Mutating a nanobody against a Blastopirellula protein

The target was a carboxypeptidase regulatory-like domain-containing protein from Blastopirellula.

Target sequence: MGSEPARQAEPQKAPPMKACPLFALLVAALSLGCGGSHGPQLFPVQGKVTYEGKPLSRGTIIFNPVNEALPASRGEIQPDGTYVLSLAQAGDGAVPGEHRVIVNSSTQVKQGMEINDPDYELPRPLVPTKYSSLSTTPLSQTVKEEPNTIDIEL

Starting nanobody, numbered sequentially along the chain: QVQLQESGGGLVQAGGSLRLSCTASGRTSRNYSMGWFRQAPGKEREFVATVDGFGYWTDYADSVKGRFTISRDNAKNTVYLQMNSLKPEDTAVYYCAAGLFFSSSYYGNVDYWGQGTQVTVSS

This is the structural model for those sequences.
């Protein structure tokens, strides 16, 4: 009876989910890693954003799942137009499935400036504002259950 | 429409602590990011902290990292800002904010603002 070894193992199992203190501040516990070890499965997403044929030099790209029960992922757009999506950990990607995509990009705003500082300028959009709202964005992308390269042409 | 109501402001000595709360009322089909901005006298409003709608990601202004902690309780539609090691330069009106996404590097898409709560840190 009972010979073993059915299997070589997966060496490590995710820790059990009951370590979070009381749910009293579930959000804080999740951000500290209790929920992170049991978060949704993610797949890498990277790519490049262009506008009018040129790399978009700054901004934020957000992948919003059509399934509203699933979390959004975001990436900072680099000066060469590239981005990498993150949800909880840098570069961890996005949930699979259909997403509505938002691109927010404007001129840089310095924080904490004195009112009437001669260097203060209101931010100006660098792309049409329809891309910066979930209600107006025409952008849709599918995240596959594999590494994804998704380029966005605005 | 979402309405945001702040509480927890007040007067505190330098080195002290305060906890701000902001409760959202109204209905939306998505879990918005929530966070805090502040405006000191004579200055433009500035970003302080944000947490995403599911609590997976947070961001902070450099001036508050290590001292302030944002958290949220989605069952109560409430976000909290725990402010420790307060300095006189933290004196400002603190505004709760909600929107699809905002961070220390981008904050143009705040859809809803609270009325503000005064925090005064005496030296």
């Amino acid at each position: 009876m009972g010979s073993e070894p059915a299997r070589q193992a997966e060496p490590q199992k995710a820790p059990p989910m009951k370590a979070c203190p009381l749910f009293a501040l579930l959000v804080a516990a999740l951000s500290l890693g209790c929920g992170g070890s049991h978060g949704p499965q993610l797949f890498p997403v990277q790519g490049k954003v262009t506008y009018e044929g040129k790399p978009l030099s700054r901004g934020t790209i957000i992948f919003n799942p059509v399934n509203e029960a699933l979390p959004a992922s975001r990436g900072e757009i680099q000066p060469d137009g590239t981005y990498v999506l993150s949800l909880a950990q840098a570069g961890d990607g996005a949930v699979p499935g259909e997403h509505r995509v938002i691109v927010n990009s404007s001129t840089q705003v310095k924080q904490g400036m004195e009112i009437n500082d001669p260097d203060y300028e209101l931010p100006r959009p660098l792309v049409p504002t329809k891309y910066s709202s979930l209600s107006t964005t025409p952008l849709s992308q599918t995240v596959k259950e594999e590494p994804n390269t998704i380029d966005i042409e605005l | 429409q979402v309405q945001l109501q702040e509480s927890g402001g007040g007067l505190v000595q330098a080195g002290g602590s305060l906890r701000l709360s902001c409760t959202a009322s109204g209905r939306t089909s998505r879990n918005y990011s929530m966070g805090w901005f502040r405006q000191a006298p004579g200055k433009e409003r500035e970003f302080v902290a944000t947490v995403d709608g599911f609590g997976y990601w947070t961001d902070y202004a450099d001036s508050v990292k290590g001292r302030f902690t944002i958290s949220r309780d989605n069952a109560k539609n409430t976000v909290y800002l725990q402010m420790n090691s307060l300095k006189p330069e933290d004196t400002a009106v603190y505004y709760c904010a909600a929107g699809l996404f905002f961070s220390s590097s981008y904050y143009g898409n705040v859809d809803y603002w609270g009325q503000g709560t005064q925090v005064t840190v005496s030296s």

Every structure and binding outcome here comes from prediction, and nothing was measured.

1. The first variant combined Y56W in CDR2 with Y107V in CDR3. Y56 lay against target P40, P71, L87 and A88, and Y107 against target Q111. Computed binding went down, and the starting design remained the incumbent. In a shifted pose, W56 reached target G39 but gave up P71, while V107 only grazed Q111. The larger ring may have fitted less well, though the shorter side chain at 107 could also have been responsible.

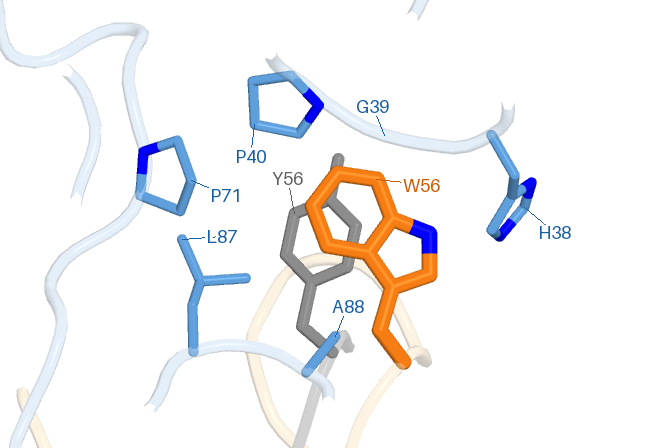
Y56W beside target G39, P40, P71, L87 and A88, with the old side chain gray, the new one orange and target residues blue. Only one of the repeated predictions is pictured each time, with dashes for its possible hydrogen bonds; the text goes by what most predictions agree on, which may be fewer bonds.

2. F54N and W57D changed two CDR2 aromatics. F54 rested on target A69, L70 and P71, and W57 on target R74. The pair was strongly disfavored by the calculation, and no reliable pose emerged. Aspartate might in principle pair with R74, but these small polar side chains probably could not replace the packing surface of the rings.

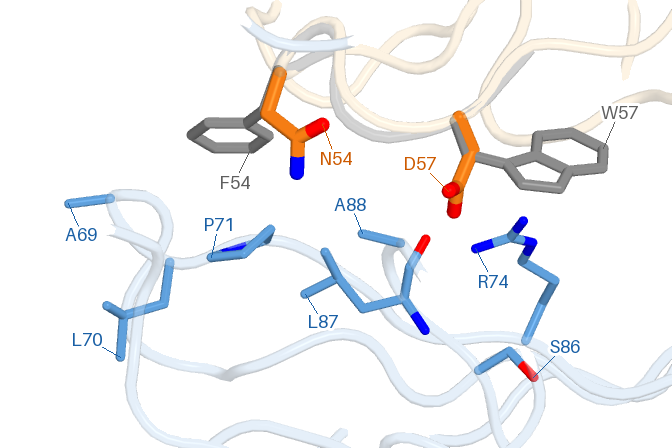
F54N and W57D overlaid on the incumbent's pose, near target A69, L70, P71 and R74.

3. G55V and Y56P altered neighbors in CDR2. G55 had no consistent contact with the target, whereas Y56 sat on the patch formed by target P40, P71, L87 and A88. Computed binding fell sharply, and the nanobody could not be placed with confidence. Proline removes the ring, and both mutations restrict the backbone, so the loop may have lost its shape as well as its packing.

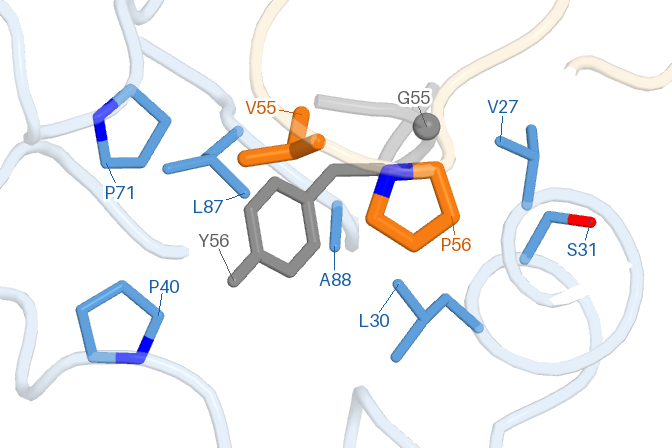
G55V and Y56P overlaid on the incumbent's pose, near target P40, P71, L87 and A88.

4. Next came Y56H with Y106F. Y56 covered that same nonpolar patch, and Y106 in CDR3 leaned on target N104. The variant was predicted to be highly deleterious, with no dependable pose. Histidine is smaller and more polar than tyrosine, and phenylalanine lacks its hydroxyl. Either could have mattered, but keeping a ring at each position was evidently not enough.

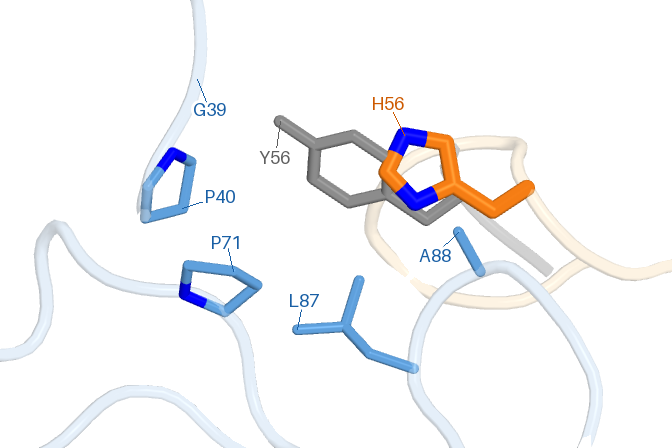
Y56H with target G39, P40, P71, L87 and A88.

5. R30Y in CDR1 was paired with Y107R. R30 formed a salt bridge with target E68, hydrogen-bonded to the backbone of target P65 and packed against target E68 and L134; Y107 touched target Q111. The calculation disfavored the variant. The pose moved, leaving Y30 barely in reach of target E68 and A69, and R107 barely in reach of Q111. Binder L100 gained packing on target I62, which presumably did not make up for the lost salt bridge and other contacts.

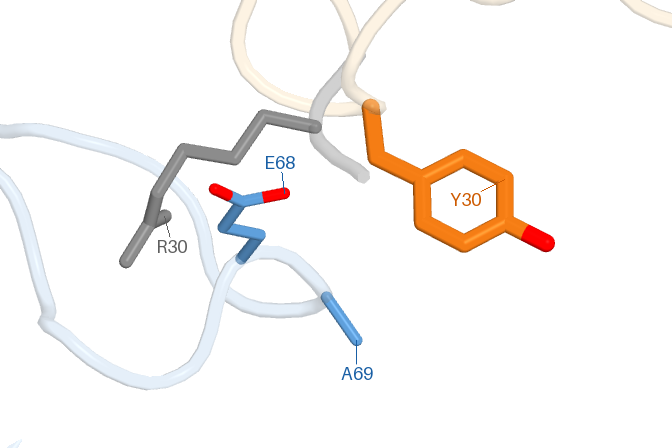
R30Y near target E68 and A69, with the incumbent overlaid on the variant's pose.

6. F54T and Y107S replaced the ring on target A69, L70 and P71 and the ring on target Q111. Computed binding went far down, and the complex had no trustworthy arrangement. As in variant 2, a small polar residue at 54 accompanied a large loss. That suggested a need for nonpolar bulk there, although a second mutation was present each time.

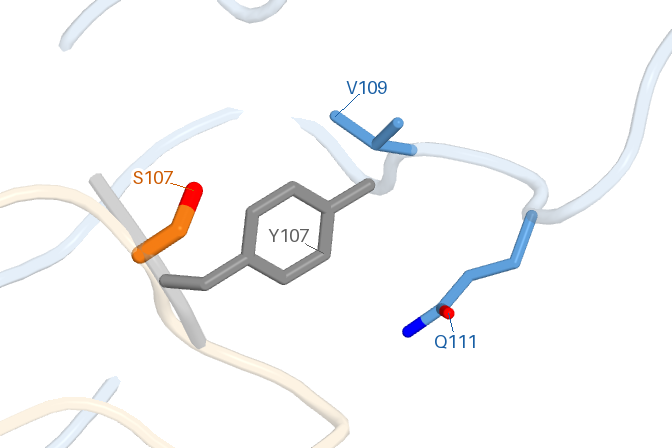
Y107S overlaid on the incumbent's pose, beside target V109 and Q111.

7. F54M and Y107V revisited those positions, where F54 spanned target A69 to P71 and Y107 met target Q111. The combination was predicted to be deleterious. In the shifted pose, M54 retained only P71, V107 had no steady partner, and binder N31 gained a hydrogen bond to the backbone of target A72. The loss was milder than in variant 6, perhaps because methionine preserved some nonpolar packing.

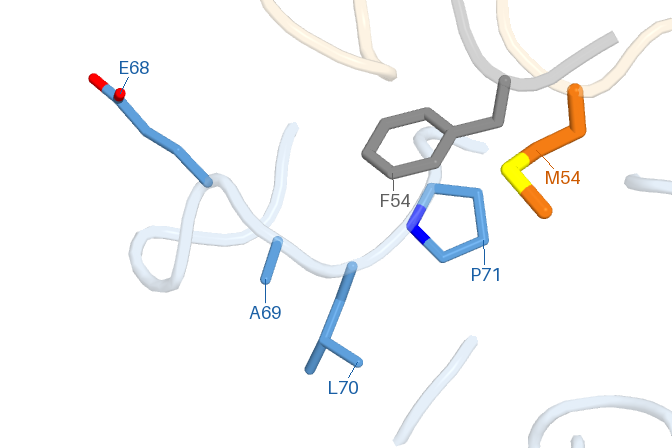
F54M with target E68, A69, L70 and P71.

8. F101H and S105Q both fell in CDR3. F101 packed against target T60, I62 and R74, while binder S105 only brushed target E76. This variant was favored by the calculation and became the incumbent. H101 kept the packing and added a hydrogen bond to R74, and the longer Q105 hydrogen-bonded to target R58. The pose shifted, with binder N31 bonding to the backbone of target A72. Both new side chains plausibly suited this arginine-bearing surface, but their contributions could not be separated.

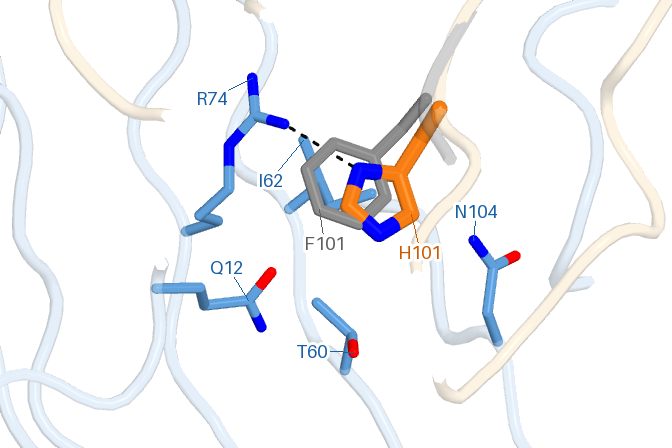
F101H among target T60, I62, R74 and N104.

9. Y56P was combined with N109F in CDR3. In the new incumbent, Y56 rested on target P71, L87 and A88, and N109 hydrogen-bonded to target N104 and the backbone of target S132. Computed binding dropped steeply, and no credible pose was found. Phenylalanine cannot make the bonds of an amide, and proline again took away the CDR2 ring, so either mutation might have sufficed.

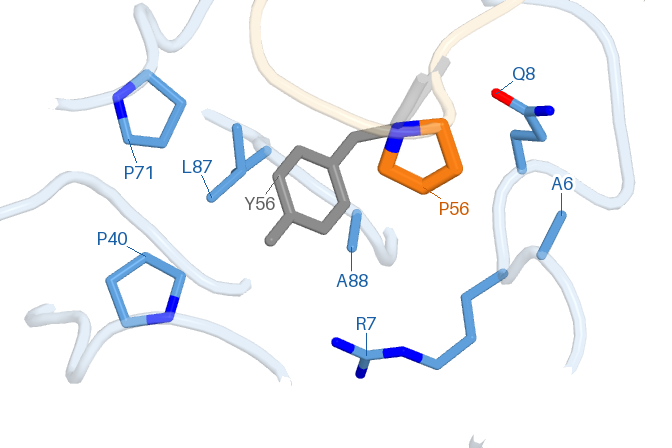
Y56P overlaid on the incumbent's pose, near target P40, P71, L87 and A88.

10. L100T was a single mutation in CDR3, where the leucine lay against target I102 and L134. It was predicted to be beneficial and was carried forward. T100 kept the same partners while the pose shifted. Binder Q105 gained a backbone hydrogen bond to target S106, and binder Y106 settled against target S105, whereas binder N31 lost its bonds to the backbone of target L70 and A72. A smaller, more polar residue may have let CDR3 seat better, since the contacts at 100 did not themselves explain the gain.

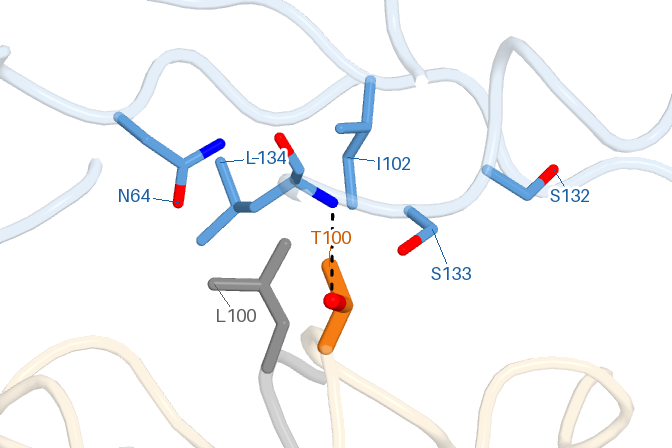
L100T with target N64, I102, S132, S133 and L134.

11. S29R changed a CDR1 serine that by now scarcely touched target E68. The calculation strongly disfavored it. R29 did form a salt bridge with E68 and packed against target E68 and L134, but the pose moved. Binder H101 lost its hydrogen bonds to target R74 and N104, and framework E46 lost its bond to the backbone of target G112. An attractive charge pair at the edge seems to have come at the expense of more valuable contacts elsewhere.

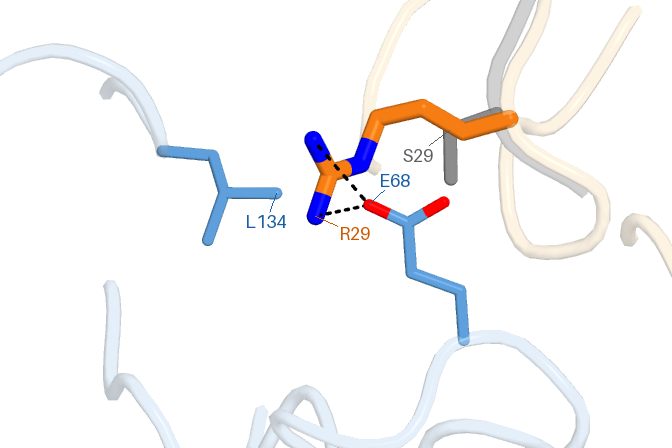
S29R beside target E68 and L134.

12. T100D was introduced together with S104A. T100 packed on target I102 and L134, and binder S104 made only glancing contact with target V109 and Q111. Computed binding went up, and this variant took over as the incumbent. D100 gave up I102 but stayed against L134, and it hydrogen-bonded to target S133 and the L134 backbone. A104 remained as peripheral as the serine. The new bonds made aspartate the likelier source of the gain, though it was not tested alone.

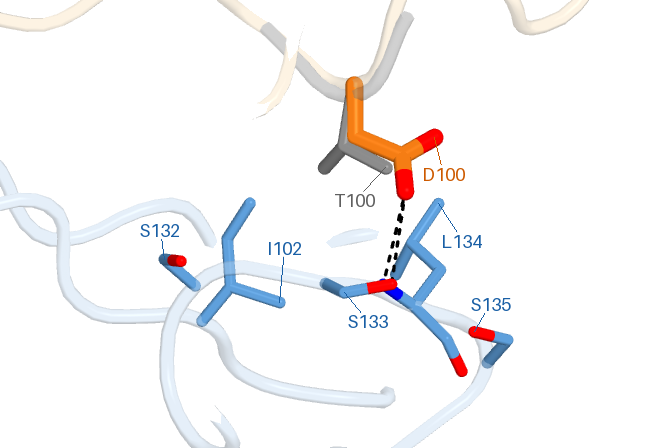
T100D with target I102, S132, S133, L134 and S135.

13. H101D and Q105D placed two more acids in CDR3. H101 packed on target I62 and I102 and hydrogen-bonded to target N64, R74 and, through the backbone, N104. Q105 bonded to target R58, S106 and V109. The change was predicted to be neutral, so the incumbent stayed. D101 made a salt bridge with R74 but lost N64 and I102. D105 kept only the backbone bond to S106 and sat near the like charge of target E76. The salt bridge may have offset those costs.

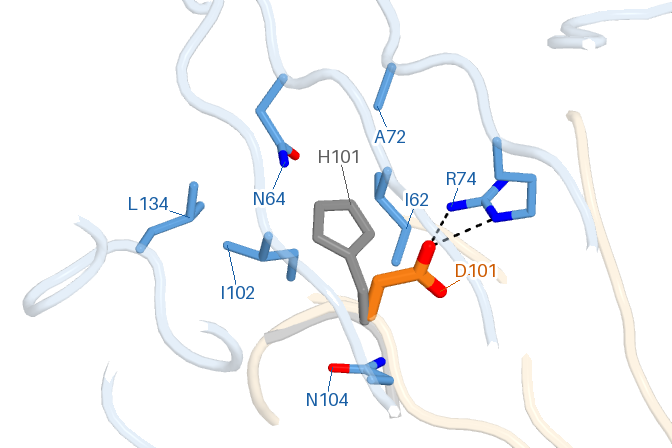
H101D among target I62, N64, R74, I102 and N104.

14. N31S in CDR1 and G55Y in CDR2 changed residues with little direct contact: N31 grazed target E68, and G55 grazed target Q12. The variant was predicted to be severely deleterious and gave no reliable pose. Lost contacts could hardly explain so large an effect. A tyrosine at 55 may have crowded the target or distorted the loop between F54 and Y56, but a role for N31S could not be excluded.

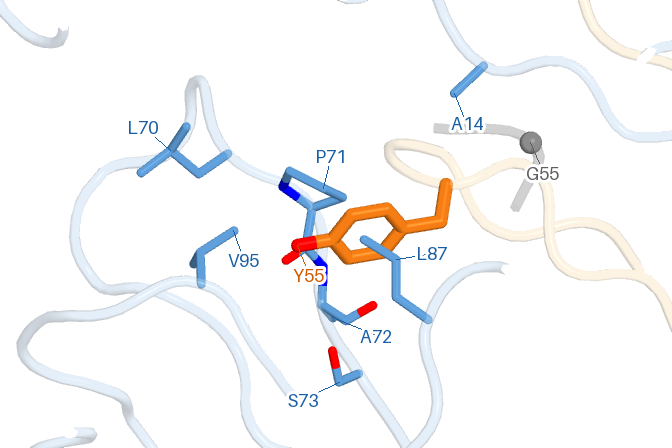
G55Y overlaid on the incumbent's pose, near target L70, P71, A72, S73 and L87.

15. D100F alone replaced the aspartate that hydrogen-bonded to target S133 and the backbone of target L134. Computed binding went down. F100 packed against target N64, I102 and L134 but could not make those bonds. Binder H101 also lost its packing on I102, and binder N109 its bond to target N104. Together with variants 10 and 12, this suggested that the site preferred a compact polar residue to hydrophobic bulk.

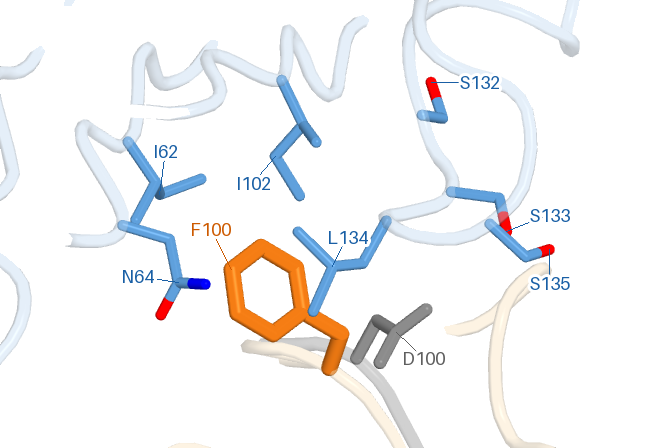
D100F with target N64, I102, S133 and L134.

16. F54L and G55N returned to CDR2, where F54 covered target A69, L70 and P71 and G55 lay just within reach of target Q12. Computed binding was essentially unchanged, and the incumbent was retained. L54 held L70 and P71, N55 had no steady contact, and binder Y56 lost target A88. Leucine apparently supplied enough nonpolar surface. Glycine was not indispensable either, perhaps because asparagine can adopt some of the same backbone conformations.

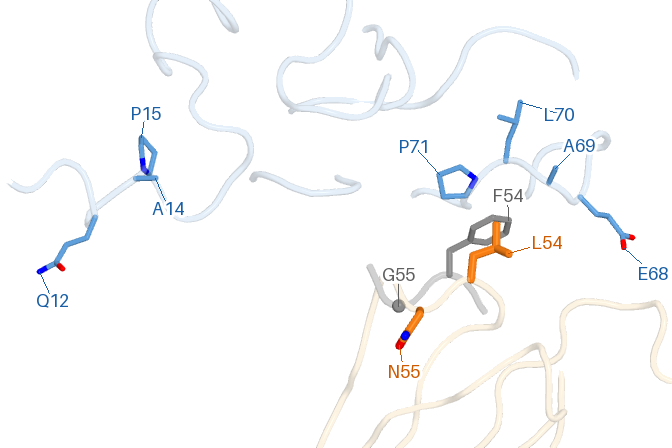
F54L and G55N near target Q12, A69, L70 and P71.

17. Y107I replaced a CDR3 tyrosine that now rested on target V109. The mutation was predicted to be neutral and was not kept. I107 hardly touched V109. Binder Y106 exchanged its packing on target S106 and its bond to target S132 for contacts with target R58 and the G59 backbone, while binder Q105 lost its bond to S106. The loop seemed able to trade one set of contacts for another, so the ring at 107 looked dispensable in this background.

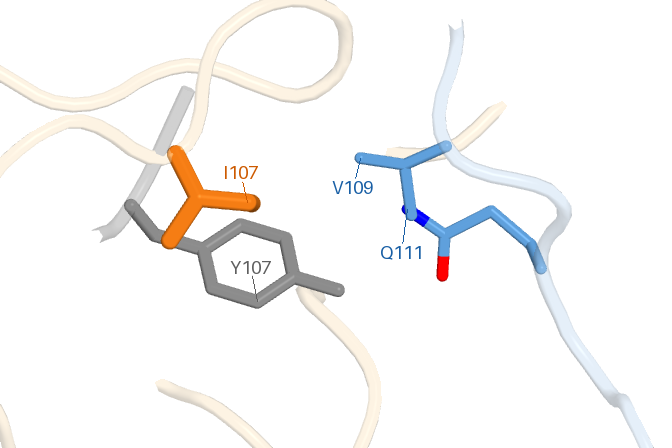
Y107I beside target V109 and Q111.

The best design was variant 12, which differed from the start by L100D, F101H, S104A and S105Q. Its predicted binding was far better than that of the starting nanobody, and its interface was modelled with confidence.

Final sequence: QVQLQESGGGLVQAGGSLRLSCTASGRTSRNYSMGWFRQAPGKEREFVATVDGFGYWTDYADSVKGRFTISRDNAKNTVYLQMNSLKPEDTAVYYCAAGDHFSAQYYGNVDYWGQGTQVTVSS

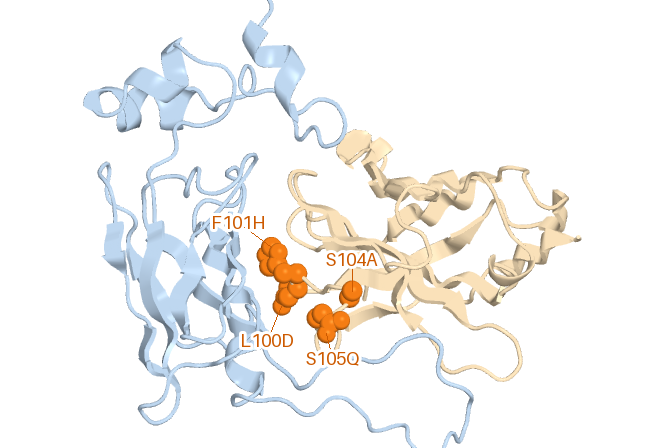
The final complex, with the target pale blue, the nanobody pale orange and the side chains that differ from the start shown as orange spheres.

Against this target, the predictions favored nonpolar packing from CDR2 and hydrogen bonding from CDR3. In CDR2, that meant phenylalanine or leucine at 54 against target L70 and P71, tyrosine at 56 against target P71, L87 and A88, and tryptophan at 57 against target R74. Every variant that changed 56 or 57 lost computed binding, though always alongside another mutation.

In CDR3, the favored arrangement had a compact polar residue at 100, best of all aspartate bonding to target S133 and the L134 backbone. Histidine at 101 combined packing on target I62 with bonds to target N64 and R74, and glutamine at 105 reached target R58. Binder Y106 and N109 engaged target N104 and S132, while position 107 tolerated isoleucine. Framework G42, E44, E46 and F47 added hydrogen bonds along target Q111 to I115, although none was mutated.

The predictions argued against hydrophobic bulk at 100 and arginine at 29 and, less directly, against small polar residues at 54, valine or tyrosine at 55, and proline at 56. A new salt bridge brought no predicted gain when it came with the loss of existing CDR3 hydrogen bonds.